# Fitting a nanobody to the ATP-binding protein WtpC

The surface that this nanobody covers on WtpC, a molybdate/tungstate import ATP-binding protein from TACK group archaea, is assembled from strands, helices and their connecting loops. It mixes hydrophobic side chains with polar and charged groups and stretches of accessible backbone. All the structures and binding effects described here are predictions, and none has been measured.

Target sequence: MKAVEVRGLSKEYSGRLVLRDVTFDVHEGEFFVLLGPNGSGKTTLLRILDLLEEPTAGKVFFEGEEVDYSKERATLRRKIGMVFQQTVLFDMSVFDNVAYPLKIRGDLAKAEIERKVARVLEDVELRGFERKNALSLSGGEAQRVALAQALVAEPKLLLLDEPTANLDPKNVSIVEGILSRLNREKKTTVIMTTHNMFQAERLAHRVALLNEGEIRAIGSFRDVFGYQSRLI

Starting nanobody sequence: EVQLVESGGGLVQPGGSLTLSCAASGFTSRSIYMAWYRQAPGKKRELVAGISAGGNTSYDDSVKGRFTISRDNAKNSVYLQMNSLRAEDTAVYYCARLLPDEDGTIFLVWGQGTLVTVSS

Here is the predicted structure of the unmutated complex.
Amino acid sequence: MKAVEVRGLSKEYSGRLVLRDVTFDVHEGEFFVLLGPNGSGKTTLLRILDLLEEPTAGKVFFEGEEVDYSKERATLRRKIGMVFQQTVLFDMSVFDNVAYPLKIRGDLAKAEIERKVARVLEDVELRGFERKNALSLSGGEAQRVALAQALVAEPKLLLLDEPTANLDPKNVSIVEGILSRLNREKKTTVIMTTHNMFQAERLAHRVALLNEGEIRAIGSFRDVFGYQSRLI
Amino acid sequence: EVQLVESGGGLVQPGGSLTLSCAASGFTSRSIYMAWYRQAPGKKRELVAGISAGGNTSYDDSVKGRFTISRDNAKNSVYLQMNSLRAEDTAVYYCARLLPDEDGTIFLVWGQGTLVTVSS
Repeated sequence: MKAVEVRGLSKEYSGRLVLRDVTFDVHEGEFFVLLGPNGSGKTTLLRILDLLEEPTAGKVFFEGEEVDYSKERATLRRKIGMVFQQTVLFDMSVFDNVAYPLKIRGDLAKAEIERKVARVLEDVELRGFERKNALSLSGGEAQRVALAQALVAEPKLLLLDEPTANLDPKNVSIVEGILSRLNREKKTTVIMTTHNMFQAERLAHRVALLNEGEIRAIGSFRDVFGYQSRLI
Repeated sequence: EVQLVESGGGLVQPGGSLTLSCAASGFTSRSIYMAWYRQAPGKKRELVAGISAGGNTSYDDSVKGRFTISRDNAKNSVYLQMNSLRAEDTAVYYCARLLPDEDGTIFLVWGQGTLVTVSS
């Protein structure tokens, strides 16, 4: 039932506490949003969940099993897709960029890789883009290629760090529609960070309000923001 | 531009009480989180108490049972009732709020601070 559990999580860099006693869980198939201002610790938290950084204290559980950051984590990382705020694509075709996570595993035939790439490009509304050079894409198209890259190995968990922060409103709407559809139709578990309250309202099943490294409130959008809109 | 103004600080004897208040002025939409922080001389600023728009409250362990945060939406104000004050509560107390702008971007606003001195 729970895709992720975080218990008493703290993170410190050179004596500066960035996360303090963070506790929450995320259910399978949930669209979960970490909402907060810049500098609240959102990116650090996602990096720990993506197994890129070890916490200073506390525990993370993935599918009910405690993560041991001292050990090889390649098998767990294959279950996790990650999209960063800044899109960085290789000077290669769209196909080669999206196929990269499958090719580095080395266990799939060329035809299977081609089929998986075609399917995920359709999911992000880039059908037929395989042969285009990735560096020629618009910012919105590039972000959707990054999303396809994160999804091609069919992860159990999708992590999104401010995935629309650098997009114009039209492309924000396109990406939000793709994410909502993936979560609703494919039951993809999503943890997304944002600093935008209206985006959280549009997308989230639950919101965690993060400020100065601590969760200040967690629940449905209505639980966090109350019933009386426009109040201070 | 939103401005936060704290009041209610002053000199008080140990065991005494004070009520801090924080009012907002300027155009505001909806405050989603309001908090009191304090900073003692030579120390880092630290959270004392917070309250979300949904009514969730939290307190630093050092003030639990002695301090109470509350809000008054009609007056656009947040309060900190401080009872059983101790010398270690001496600090500048800051009001802070998380607010969305017109585009929904959340940002943090700080007040100027009000000094609380607890001494004999």

Residues are numbered sequentially along each chain, without an antibody numbering scheme. The nanobody reaches the target with its three variable loops, CDR1, CDR2 and CDR3, and part of its framework. Each candidate is made from, and compared with, the best design so far, called the incumbent.

## CDR1 and CDR2 around the target's Val224 and Phe225

The first candidate carries S52T, and predicted binding is improved. Ser52 in CDR2 only grazes the target's Ala217 and Val224, whereas Thr52 rests against Val224 and hydrogen-bonds to its backbone. Threonine keeps the hydroxyl and adds a methyl group, which probably supplies packing while helping to orient that hydroxyl. Elsewhere, the binder's Leu108 gains contact with the target's Glu212. This candidate becomes the incumbent.

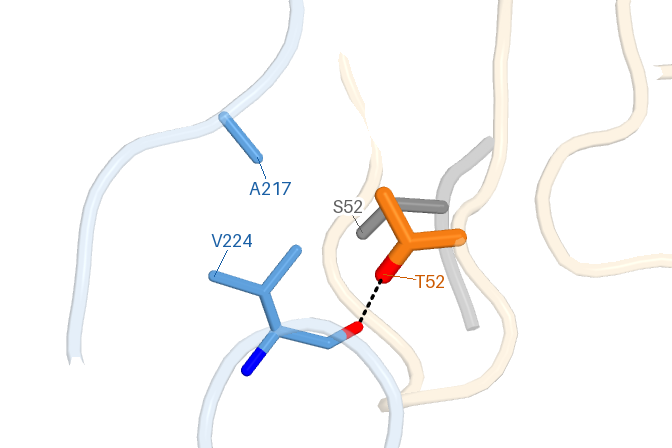
S52T beside target Ala217 and Val224, with the old side chain in gray, the new one in orange and target residues in blue. Each close-up shows one of several predicted models, with close polar atoms joined by dashes; the text follows the consensus of the predictions, so the two can differ.

I32W + A53L + F107I is computed to be strongly unfavorable. In the incumbent, Ile32 of CDR1 lies against the target's Met197 and Phe225, Ala53 of CDR2 also meets Phe225, and Phe107 of CDR3 skims the target's Pro37. The candidate cannot be placed reliably on the target, so its contacts are unknown. Enlarging two side chains beside the same phenylalanine may crowd it, but no mutation can be blamed individually.

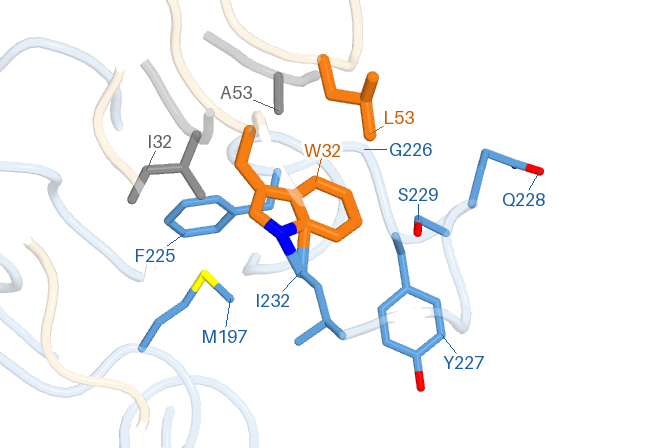
I32W and A53L near target Met197, Phe225 and Gln228.

## CDR3 at the target's His195, and the neighboring loops

With I106V, predicted binding is essentially unchanged. Ile106 in CDR3 touches the target's Leu35, Pro37 and Met197 and forms a backbone-to-backbone hydrogen bond with His195. Valine, one carbon smaller, gives up that packing but keeps the bond and settles against His195. The binder's Arg30 also loses contact with the target's Leu231. Isoleucine's extra reach seems dispensable, and the incumbent stays in place.

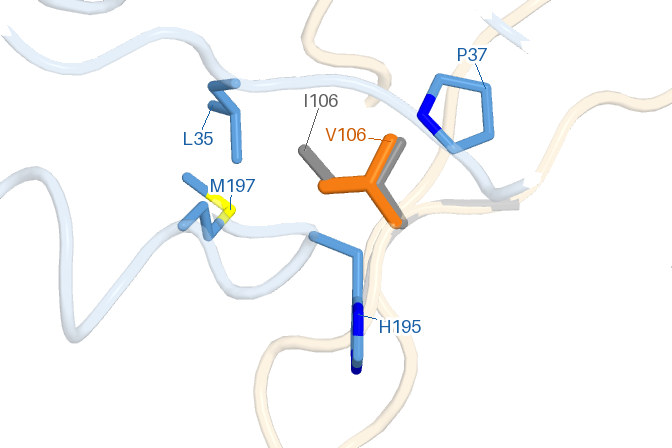
I106V among target Leu35, Pro37, His195 and Met197.

The same mutation returns in A53S + S58N + I106V, a combination computed to be favorable. Ser53 preserves alanine's contact with the target's Phe225 and adds a hydrogen bond to its backbone. Asn58 in CDR2 just reaches the target's Arg216, where Ser58 has no consistent partner, and the binder's Asn56 now meets the target's Ala217. Val106 retains its backbone bond. Since I106V alone is neutral, the gain plausibly comes from CDR2, although its two mutations are not separated. All three pass into the new incumbent.

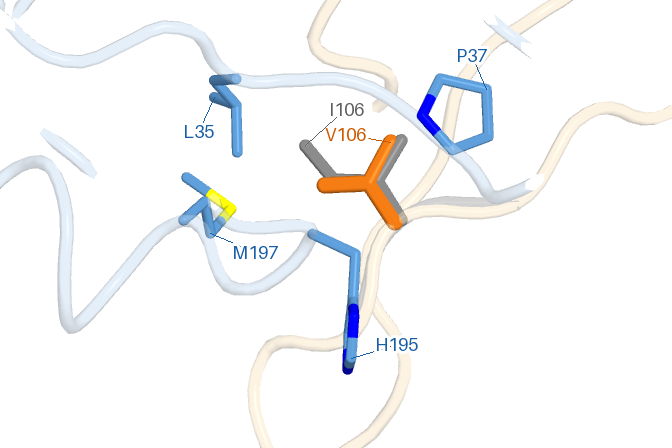
The I106V mutation of this candidate, with target Leu35, Pro37, His195 and Met197.

Predicted binding is sharply reduced by R30S + S31K + D103S. Beforehand, Arg30 in CDR1 leans on the target's Ile232, its neighbor Ser31 has no lasting contact, and Asp103 in CDR3 uses its backbone to hydrogen-bond with the target's Asn196. No dependable model of the new complex emerges. Serine could in principle make the same backbone bond, so the old contacts do not readily explain the loss.

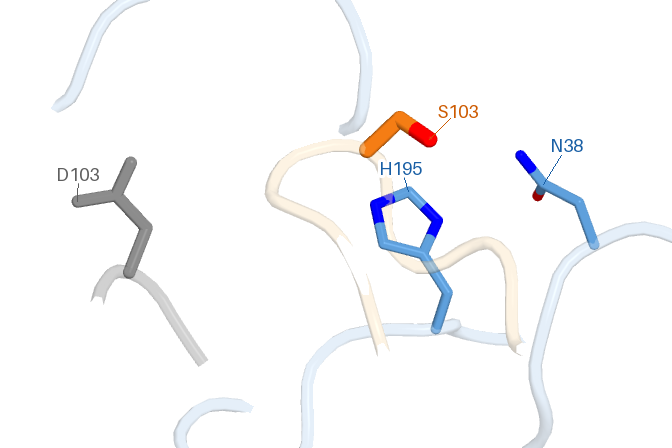
D103S near target Asn38 and His195, with the candidate overlaid on the incumbent's pose.

S53G + V106T + L108Q is computed to be highly unfavorable, and its position on the target is uncertain. Glycine removes the hydroxyl that links Ser53 to the target's Phe225. In CDR3, polar side chains replace both Val106, whose backbone pairs with the target's His195, and Leu108, which touches the target's Glu212. Any of these changes could contribute.

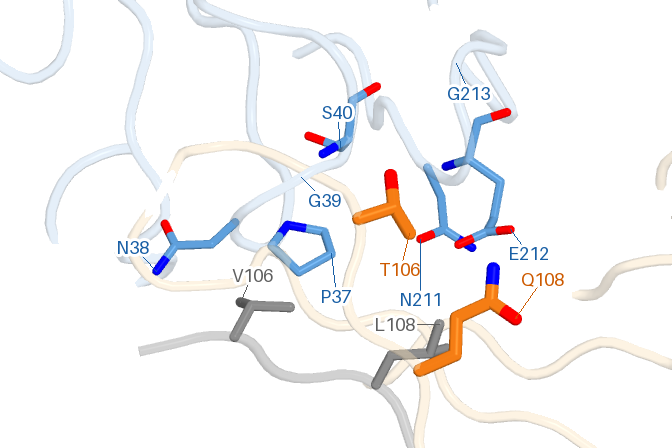
V106T and L108Q near target Pro37, Asn211 and Glu212, overlaid on the incumbent's pose.

When V106T is made alone, predicted binding is greatly reduced, again without a trustworthy bound arrangement. Threonine is almost the same shape as valine and has the same backbone to offer the target's His195, but it exchanges a methyl for a hydroxyl. The likely cost is burying a polar group near the target's hydrophobic Leu35, Pro37 and Met197. This mutation could account for the preceding result, though that does not clear its two companions.

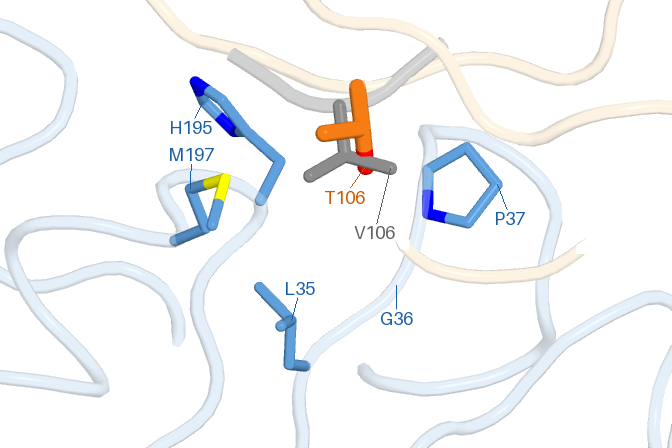
V106T overlaid on the incumbent's pose, among target Leu35, Pro37, His195 and Met197.

## The target's chain end and the strand surface at Leu209

R30I leaves predicted binding about the same. Arg30 in CDR1 contacts the target's final residue, Ile232, while Ile30 contacts the adjacent Leu231. Trading one peripheral contact for another appears to matter little, and the positive charge seems unnecessary here. The incumbent keeps its arginine.

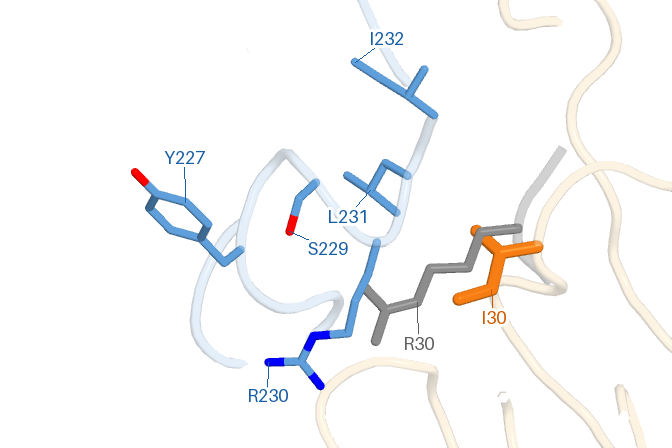
R30I beside target Arg230, Leu231 and Ile232.

For Y33Q + T105V + V106L, predicted binding is much reduced. Tyr33 in CDR1 spans the target's Leu209 and Arg216, but Gln33 holds only Leu209. In CDR3, Val105 touches the target's His195 as threonine does, and Leu106 keeps the backbone bond while reaching the target's Leu35 and Gly36. The whole nanobody shifts, however: its framework Tyr37 loses hydrogen bonds to the target's Asn211 and Arg216, and its Leu98 leaves Leu209. Either the missing aromatic ring or the longer side chain at position 106 might displace it.

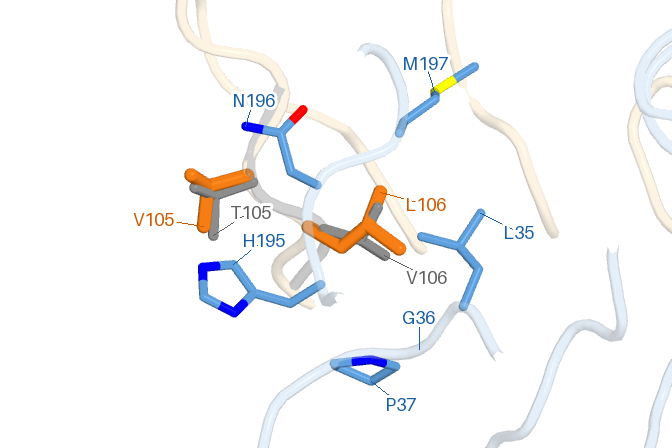
V106L and T105V with target Leu35, Gly36, Pro37 and His195.

## Backbone contacts at the target's Val224 and Met197

The set S29D + S53V + G54Y is computed to be very unfavorable. Asp29 in CDR1 loses serine's faint contact with the target's Leu231 and Ile232. Val53 still touches the target's Phe225 but has no hydroxyl to bond with it. Tyr54 lies against the target's Asp223 and Gly226, without the backbone bond that Gly54 makes to Val224. The binder's Thr52 and Asn56 also let go of the target's Val224 and Ala217, although Val106 picks up the target's Leu35. Added bulk probably keeps CDR2 from approaching closely enough to hydrogen-bond.

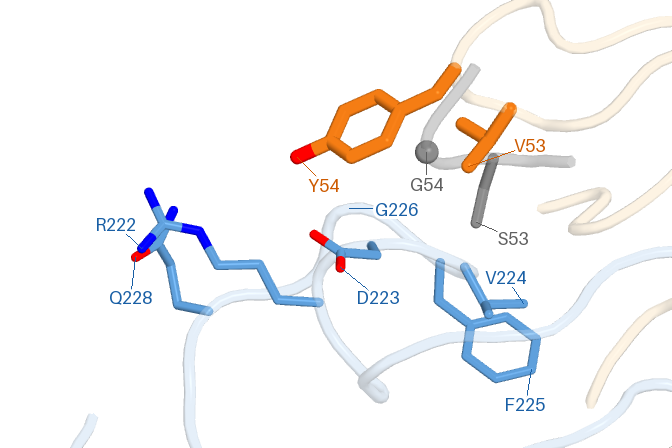
G54Y and S53V beside target Asp223, Val224, Phe225 and Gly226.

With T52K + N56S + G104R, predicted binding is severely reduced. In the incumbent, Thr52 grips the target's Val224, Asn56 touches its Ala217, and Gly104 of CDR3 pairs backbone to backbone with its Met197. The candidate has no reliable placement. Long, charged side chains may not fit where threonine and glycine sit so near the target's main chain, but the individual effects remain unresolved.

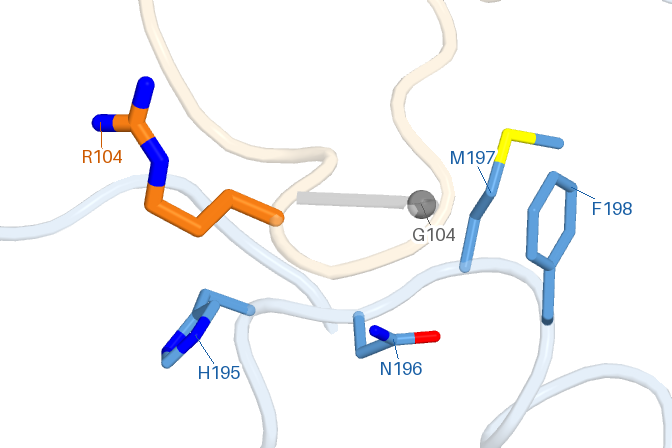
G104R overlaid on the incumbent's pose, near target His195, Asn196, Met197 and Phe198.

## Side-chain packing around the target's Met197, Leu209 and Asn211

F27L + I32F + L108H is computed to be unfavorable. Position 27 in CDR1 makes no stable target contact with either side chain. Ile32 nestles against the target's Met197 and Phe225, whereas Phe32 only brushes Val224, Phe225 and Gln228. His108 exchanges leucine's contact with the target's Glu212 for glancing ones with Pro37 and Asn211.

The nanobody also moves. Its Thr52 and Ser53 now bond to the backbone of the target's Asp223 instead of Val224 and Phe225, its Tyr33 gains the target's Ala217, and its Tyr37 loses the bond to Arg216. Both candidates with an aromatic residue at position 32 fare poorly, which suggests limited room without proving it.

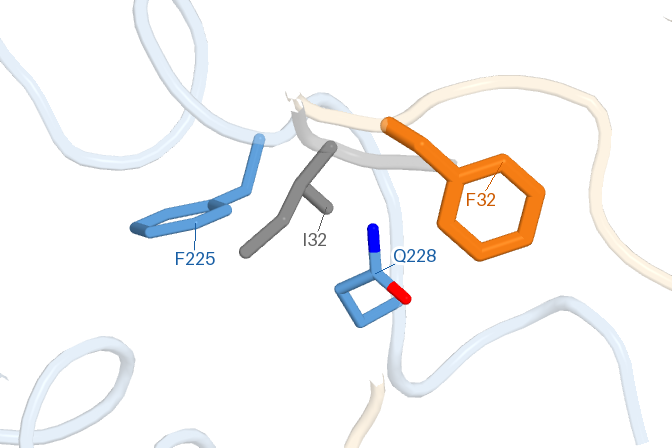
I32F near target Phe225 and Gln228, with the old binder overlaid on the new pose.

Next comes Y33W + N56I + L108E, for which predicted binding is improved. Trp33 keeps tyrosine's contacts with the target's Leu209 and Arg216, offering them a broader ring. Ile56 extends from the target's Ala217 to Val224 as well, a plausible match of hydrophobic surfaces. Glu108 gains a hydrogen bond to the target's Asn211 but sits near the similarly charged Glu212, so its net contribution is unclear. The credit belongs to the combination, which is carried forward.

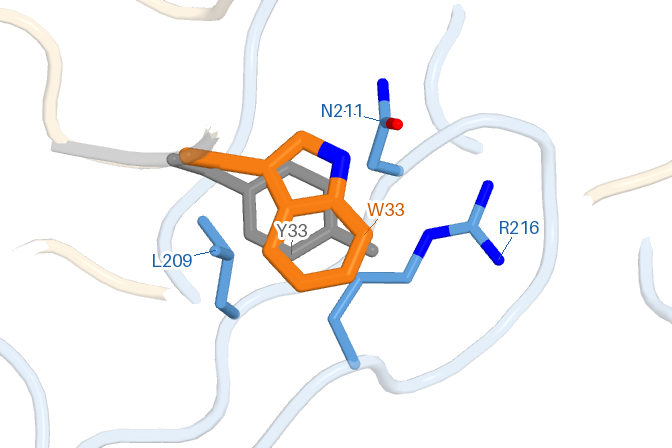
Y33W with target Leu209, Asn211 and Arg216.

Against this incumbent, S53W + L98T + P100Y is computed to be unfavorable. Trp53 contacts the target's Phe225 but lacks serine's hydrogen bond. In CDR3, Leu98 bridges the target's Pro37, Leu209 and Asn211, while the shorter Thr98 scarcely reaches Asn211. Tyr100 keeps proline's contact with the target's Met197, adds Phe198 and Gln228, and hydrogen-bonds to the latter. The binder's Val106 also gains the target's Gly36 and His195, and its Glu108 gains Pro37. These additions apparently fail to offset the lost interactions, or perhaps the loss of proline's rigidity.

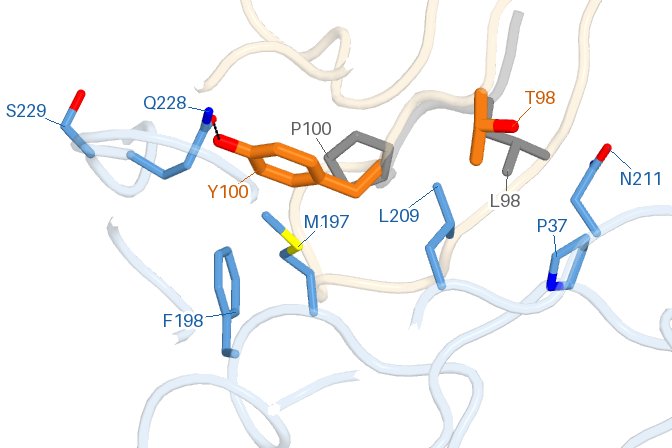
P100Y and L98T among target Pro37, Met197, Phe198, Leu209, Asn211 and Gln228.

## The whole interface

The best design carries Y33W + S52T + A53S + N56I + S58N + I106V + L108E. Its predicted binding is greatly improved over the start, and its interface is modelled with confidence.

Final sequence: EVQLVESGGGLVQPGGSLTLSCAASGFTSRSIWMAWYRQAPGKKRELVAGITSGGITNYDDSVKGRFTISRDNAKNSVYLQMNSLRAEDTAVYYCARLLPDEDGTVFEVWGQGTLVTVSS

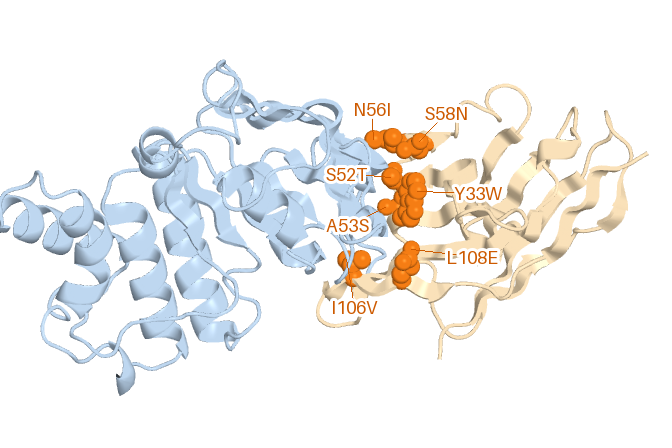
The final complex, with the target in pale blue, the binder in pale orange and side chains that differ from the start as orange spheres.

In CDR2, the predictions favor small residues that hydrogen-bond to the backbone of the target's Val224 and Phe225: Thr52, Ser53 and Gly54, accompanied by hydrophobic Ile56. In CDR1, they favor aliphatic Ile32 against the target's Met197 and Phe225, and an aromatic residue at position 33 across its Leu209 and Arg216.

In CDR3, the favored design keeps Leu98 and Pro100 for packing, backbone bonds from positions 103, 104 and 106, and a nonpolar side chain at 106, where valine and isoleucine both serve. Polar contacts complete the interface: the binder's Tyr37, Asn58 and Glu108 bond to the target's Asn211 or Arg216, and framework Arg45 forms a salt bridge with the target's Glu212.

The clearest thing to avoid is polar threonine at binder position 106. With less certainty, because the mutations come in groups, the predictions also discourage bulky residues at 32, 52 to 54 and 104, and smaller polar ones at 33 and 98.